The target was a bacterial acyl carrier protein.

Target sequence: MSDVWERLKTVMMEEFLEPDDLMIVTETTKLAEISNWDSMAAVNLQILIHETFCVELPLDLLRDEATFSDLIGFISFPETIADAMRKVNIRN

Starting nanobody, numbered sequentially along the chain: EVQLQASGGGLVQAGGSLRLSCAASGRSTLSYAHAWFRQAPGKEREFVTAIWMFNDWDSYTDSVKGRFTISRDNAKNTVYLEMNSLKPEDTAVYYCATQQRFTSGKEKNVQHLVYWGQGTQVTVSS

This is the structural model for those sequences.
């Protein structure tokens, strides 16, 4: 089984997550809910996503309130990233 | 396996409207995002719009902003594309897409993780 979430979770379990996080992390978990989440963790996740999926996901989209399901959308349709960056950089 | 059935295309005059539907069936697990792409004759397939299934986010390519609206009905596993103020340059086969649920696990190219449904033809006459 290897959908985008399962692959991301597998790679994170090998490279990124603590064992206690493995028991509770789901696709709806917010990034801020991960143990030791900080700006360095965001950079490490960005690198992991690039190495795993060949997607350049800007750090502005790896923010505290984002969930893994949000990130999977960007990974699946990278064409959405430019539009998302305009929204983040321009207040409505 | 996920199956995507796109429908609702047709012939319409410039300035007109159409509503496309994309129904997903097969596996019970919901997809995280759905997208519409389009391909005009002799051109590459291009992104049109996407919607996230677990929040209220959406995205549009610039050429359709303000004219096209994507929406979803999670209970029916269906996304809709309402197209208004149609122009001849919107003429294309429209495809809906979601992430592929079943791959080998070694694929790094994300385009191989996306499943494409059959397209529906939209033709806008001047």
């Amino acid at each position: 089984m290897s959908d985008v979430w399962e692959r991301l979770k597998t790679v994170m379990m090998e490279e990124f997550l603590e064992p206690d996080d493995l028991m509770i992390v789901t696709e709806t978990t917010k990034l801020a809910e991960i143990s030791n989440w900080d700006s360095m963790a965001a950079v490490n996740l960005q690198i992991l996503i690039h190495e795993t999926f060949c997607v350049e996901l800007p750090l502005d989209l790896l923010r505290d309130e984002a969930t893994f399901s949000d990130l999977i959308g960007f990974i699946s349709f990278p064409e959405t990233i430019a539009d998302a960056m305009r929204k983040v950089n321009i207040r409505n | 396996e996920v199956q995507l059935q796109a429908s609702g295309g047709g012939l319409v005059q410039a300035g007109g409207s159409l509503r496309l539907s994309c129904a997903a069936s097969g596996r019970s697990t919901l997809s995280y995002a759905h997208a519409w792409f389009r391909q005009a004759p002799g051109k590459e397939r291009e992104f049109v719009t996407a919607i996230w299934m677990f929040n209220d986010w959406d995205s549009y390519t610039d050429s359709v902003k303000g004219r096209f609206t994507i929406s979803r009905d999670n209970a029916k596993n269906t996304v809709y594309l309402e197209m208004n103020s149609l122009k001849p340059e919107d003429t294309a086969v429209y495809y809906c897409a979601t992430q592929q649920r079943f791959t080998s696990g070694k694929e790094k190219n994300v385009q191989h993780l996306v499943y494409w449904g059959q397209g529906t033809q939209v033709t806008v006459s001047s």

Every structure and binding effect described here was computed, not measured.

## A tyrosine in CDR2

The first design carried D58Y. The binder's D58 had held target K87 through a salt bridge and a backbone hydrogen bond. The mutation was predicted to be severely damaging and was dropped. No reliable binding pose emerged, perhaps because the ring was too bulky here.

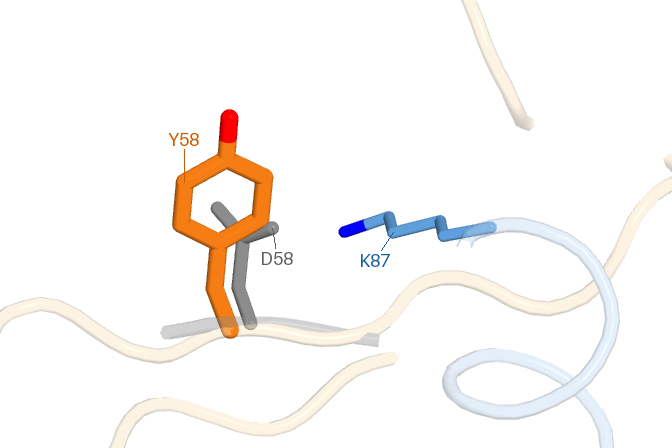
D58Y beside target K87, with the old side chain in gray, the new one in orange and the target's residues in blue. Throughout, dashed lines are the polar contacts of just the one model drawn; some don't hold up in repeat predictions, and the text doesn't count them.

## Two charges and a threonine

Next came S59R, K106D and V110T. In CDR2, S59 had rested on target T80 and hydrogen-bonded to D83. In CDR3, K106 had grazed target R7, while V110 lay against V55, I75 and S76.

This was expected to be a much weaker binder than the starting design. The complex could not be placed with confidence, and no single mutation could be blamed.

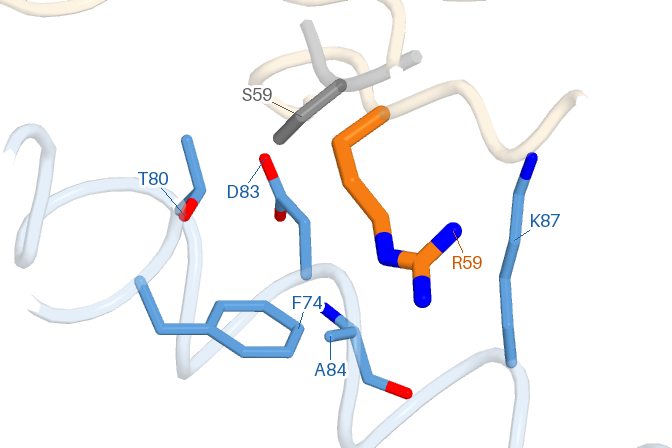
S59R with target F74, T80, D83, A84 and K87.

## Trading hydroxyls

Y32F in CDR1 was paired with F54Y in CDR2. Y32 had packed against target W5, E27, S69 and I72, whereas F54 only brushed S69.

The modelled interface deteriorated, so the starting design stayed. F32 lost target W5, Y54 settled against target T28 and S69, and several contacts elsewhere disappeared. Those losses may have outweighed the gains.

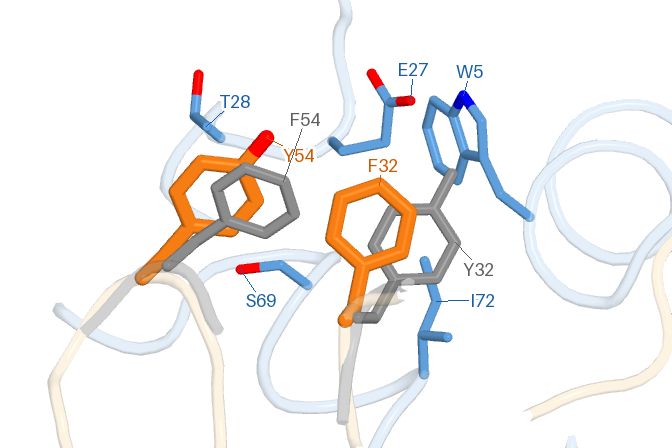
Y32F and F54Y with target W5, E27, T28, S69 and I72.

## Two asparagines in CDR3

This design combined Q99N and R101N. Q99 had leaned on target V4, and R101 had formed a salt bridge with target D3.

The pair was computed to be favorable and was carried forward. N99 now lay against target S76, while N101 had no persistent partner. The shorter side chains may have seated the loop better, although the contacts did not explain the gain.

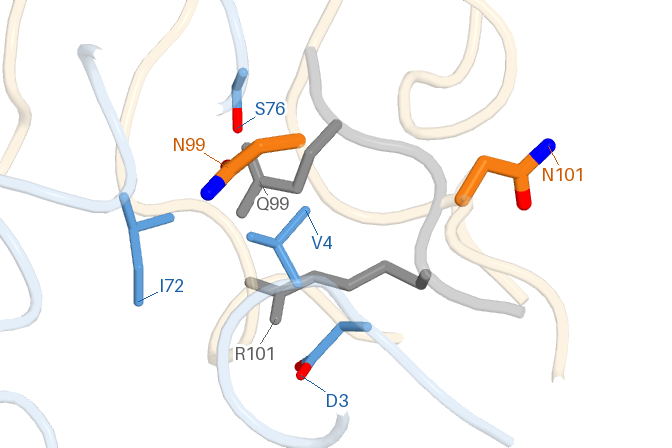
Q99N and R101N with target D3, V4, I72 and S76.

## Tryptophan at 54

F54W was then added, at a position that had made only glancing contact with target S69. The modelled interface improved, and this became the best design so far.

W54 covered target S69 and D70 and hydrogen-bonded to D70. The binder's W57 also gained target T80 and A84, though its Y32 lost contacts. Tryptophan probably suited this polar helical surface by offering both a broad ring and an NH donor.

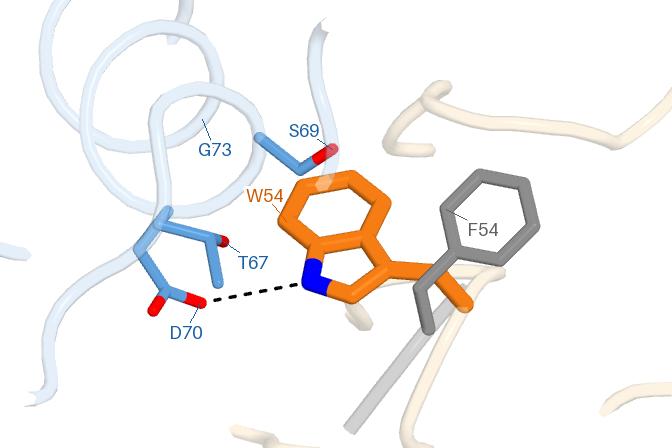
F54W with target T67, S69, D70 and G73.

## Three tyrosines

S59Y, E107Y and K108Y arrived together. S59 had touched target T80 and hydrogen-bonded to D83. In CDR3, E107 and K108 had skimmed target R7, with K108 also near T52 and F53.

The result was a far poorer predicted binder, lacking a dependable pose, and was discarded. Crowding at the closely packed position 59 was one possible cause.

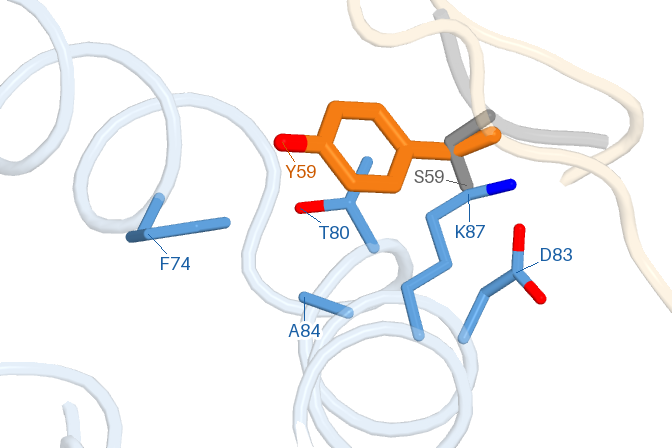
S59Y with target F74, T80, D83, A84 and K87.

## Along CDR3

The next mutations were A97G, N101R and F102L. In the best design so far, A97 sat against target F77, N101 lay on target D3, and F102 had no lasting contact.

Together they were computed to be unfavorable and were set aside. G97 scarcely reached target F77, R101 only grazed target S2 and D3, and L102 remained unengaged. Losing alanine's methyl group and asparagine's close fit could each have mattered.

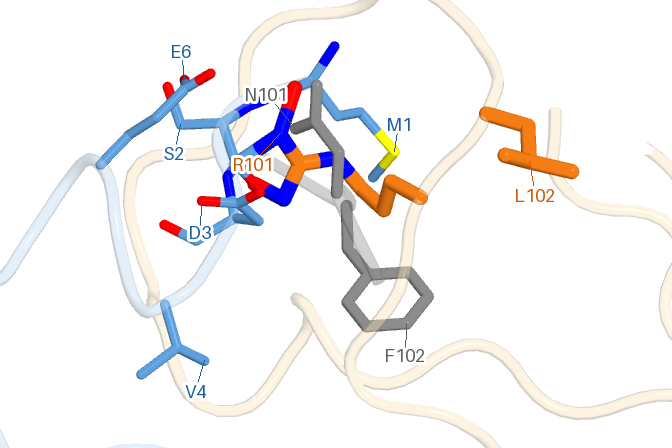
N101R and F102L with target M1, S2, D3, V4 and E6.

## Lysine at 113

L113K replaced a CDR3 leucine that had nestled against target V4 and F53. Predicted binding became much weaker, and leucine stayed.

K113 made only faint contact with target D3 and V4, and the binder's V110 lost target I75 and S76. A charged side chain probably fitted poorly on this hydrophobic patch, even with an aspartate nearby.

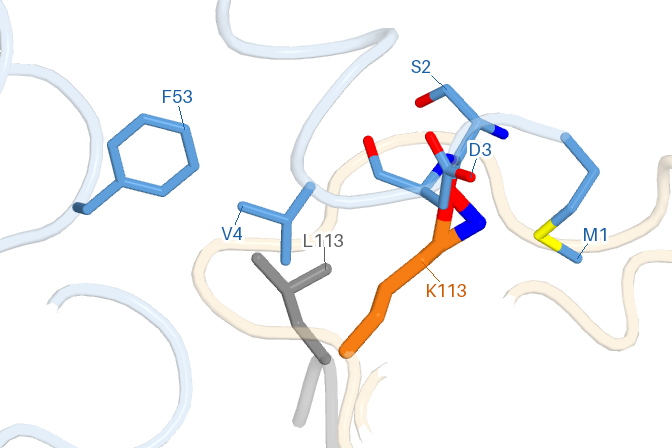
L113K with target M1, S2, D3, V4 and F53.

## Across CDR1 and CDR2

This design introduced Y32H, D58E and S59T. Y32 had no stable partner at this stage, D58 bonded to target K87 through its backbone, and S59 engaged target T80 and D83.

The modelled interface deteriorated sharply, and none was kept. H32 remained unengaged and T59 preserved serine's contacts, but E58 hardly reached target K87, and the binder's Y60 lost its backbone bond to target D83. Slightly larger side chains may have displaced this stretch of backbone.

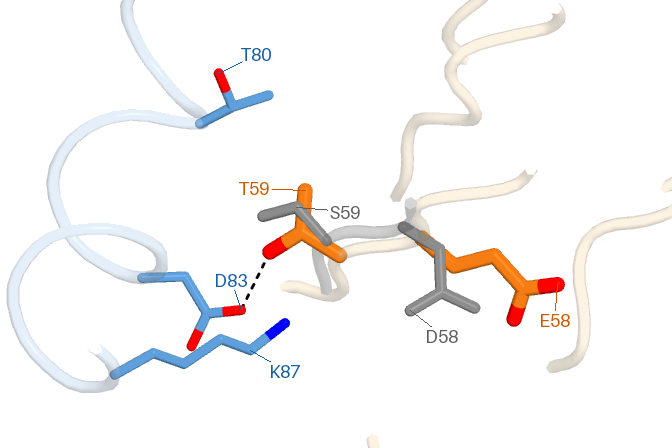
S59T and D58E with target T80, D83 and K87.

## Tyrosines at 31 and 55

S31Y and N55Y followed. S31, in CDR1, had hydrogen-bonded to target E27, while N55, in CDR2, lightly touched target D70.

The pair was predicted to be damaging and was not retained. Y31 moved to target T28 and made a backbone bond with S69, and Y55 merely brushed target R63 and R91. The binder's W54 lost its hydrogen bond to target D70, a cost that gains elsewhere apparently did not repay.

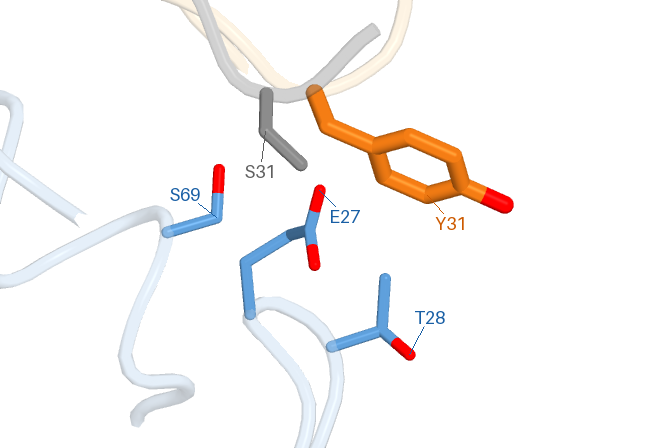
S31Y with target E27, T28 and S69.

## Two serines and a phenylalanine

Then came D58S, G105S and K108F. D58 and G105 had made backbone hydrogen bonds to target K87 and R7, respectively. K108 had hovered near target R7, T52 and F53.

This was expected to be a stronger binder and became the best design so far. S58 kept the backbone bond, S105 grazed target D3, and F108 packed against target R7 and F53. The binder's Y115 also gained a hydrogen bond to target D3.

An aromatic ring plausibly suited that arginine and phenylalanine better than a positive lysine did, but the three mutations shared the credit. Position 58 evidently could do without its charge.

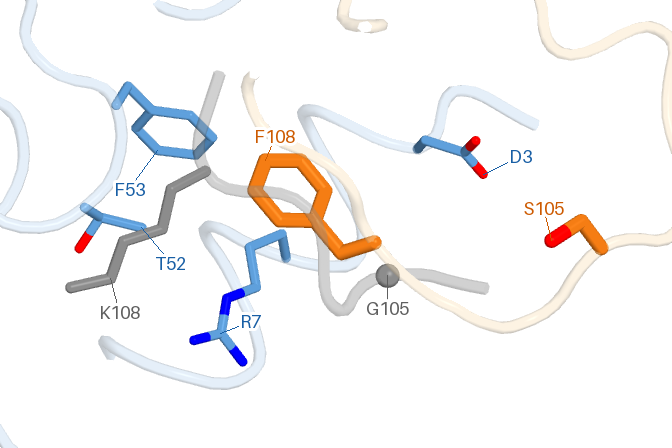
K108F and G105S with target D3, R7, T52 and F53, the old binder laid onto the new pose.

## Around target D3

N101R was combined with Y115D. Both original CDR3 residues had hydrogen-bonded to target D3, and N101 also paired backbone to backbone with target M1.

The design was a poorer predicted binder and was rejected. R101 only skimmed target S2 and D3, and D115 held nothing consistently. The binder's Y32 and N99 also lost bonds to the target's N-terminus. Arginine may have been too long here, and aspartate may have been repelled by target D3.

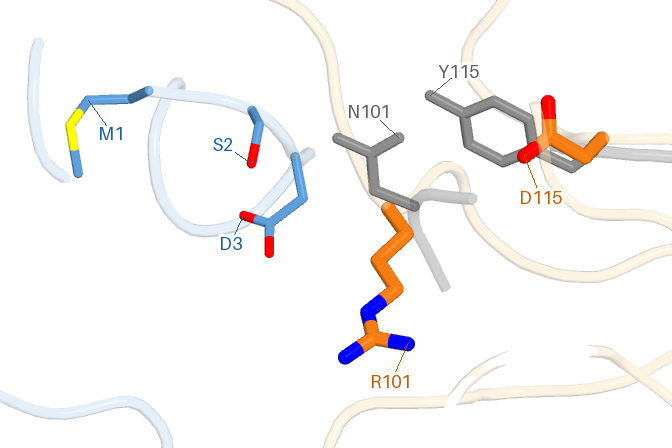
N101R and Y115D with target M1, S2 and D3.

## Glycine at 99

N99G removed a side chain that had packed against and hydrogen-bonded to target S76, at a position whose backbone bonded to target S2.

The mutation was computed to be highly unfavorable, so asparagine remained. No trustworthy pose was found. Glycine probably both removed an anchor and loosened CDR3.

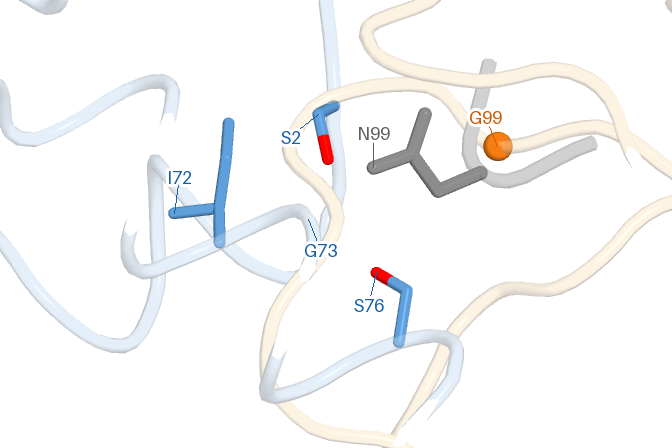
N99G with target S2, I72, G73 and S76, the variant laid onto the earlier design's pose.

## Aspartate at 55

N55D altered a residue that had only just reached target D70. The design was expected to be a far weaker binder and was abandoned.

D55 found no steady partner, and the binder's Y32 shifted from target M1 toward E27 and S69. Repulsion from target D70 was the likely cause, since the side chain's size hardly changed.

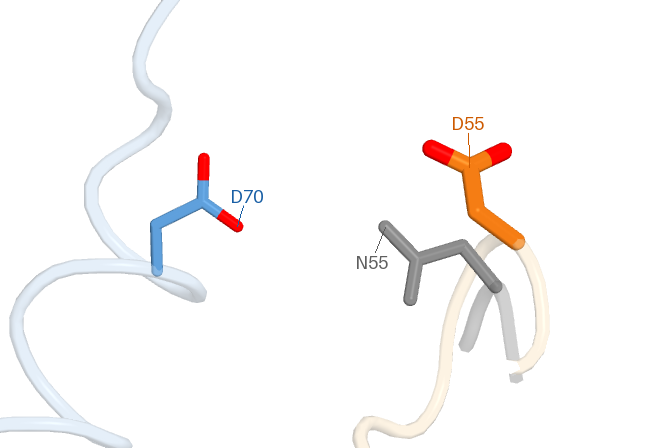
N55D beside target D70.

## Serine at 54

W54S replaced the ring that had covered target S69 and D70 and hydrogen-bonded to D70. It was predicted to be damaging, and tryptophan was retained.

S54 made little contact with either residue, and the binder's Y32 again left target M1. Serine was presumably too short to supply the packing or the bond.

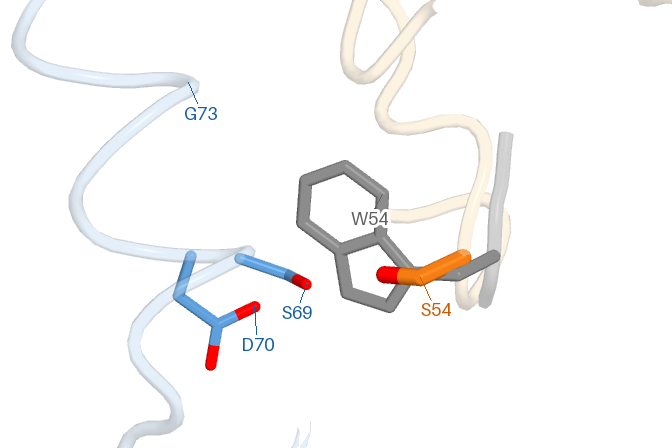
W54S with target S69, D70 and G73.

## Histidine, proline and isoleucine

N99H, F108P and V110I were made together in CDR3. N99 had engaged target S2 and S76, F108 target R7 and F53, and V110 target F53.

Predicted binding fell steeply, and the mutations were discarded. The pose shifted: H99 kept a bond to target S76, but P108 only grazed target E51, and I110 moved to target R7. The binder's L113 also lost target V4. Disrupted hydrophobic packing was a plausible cause, though no mutation was isolated.

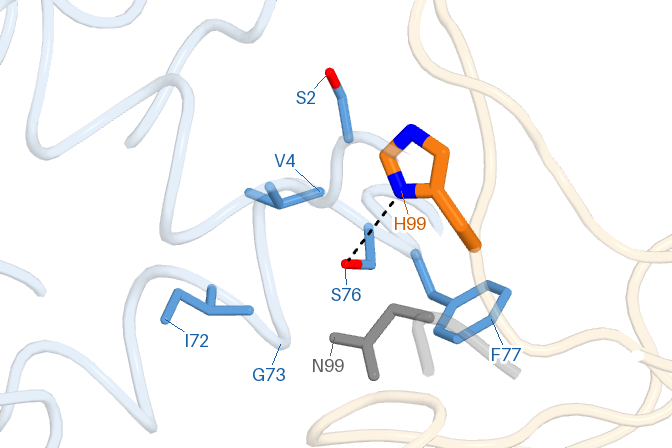
N99H with target S2, V4, I72, G73, S76 and F77.

## What the predictions favored

The best design overall carried F54W, D58S, Q99N, R101N, G105S and K108F. It was a far better predicted binder than the start, with a confidently modelled interface.

Final sequence: EVQLQASGGGLVQAGGSLRLSCAASGRSTLSYAHAWFRQAPGKEREFVTAIWMWNDWSSYTDSVKGRFTISRDNAKNTVYLEMNSLKPEDTAVYYCATNQNFTSSKEFNVQHLVYWGQGTQVTVSS

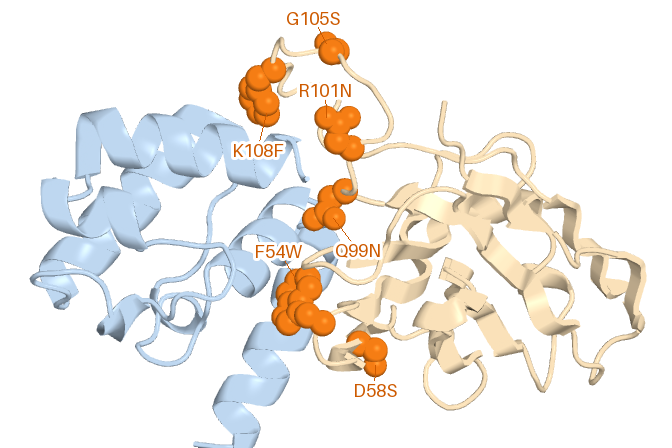
The whole final complex, with the target pale blue, the binder pale orange and side chains that differ from the start as orange spheres.

The predictions favored hydrophobic cover for the target's nonpolar residues. Binder A33, A35, F37, A97 and V114 surrounded target F77, and W52 and W57 covered target F74 and T80. Binder F108, V110 and L113 shielded target F53 and V4.

On polar surfaces, they favored well-fitted hydrogen bonds: binder W54 to target D70, N99 to target S76, and N101 and Y115 to target D3. Small serines at binder 58 and 59 accompanied bonds to target K87 and D83, while framework D62 and K65 formed salt bridges with target R86 and D83.

Single mutations argued against tyrosine at binder position 58, serine at 54, aspartate at 55, glycine at 99 and lysine at 113. Larger residues at 59 and arginine at 101 also looked unpromising, though they were only tested alongside other mutations.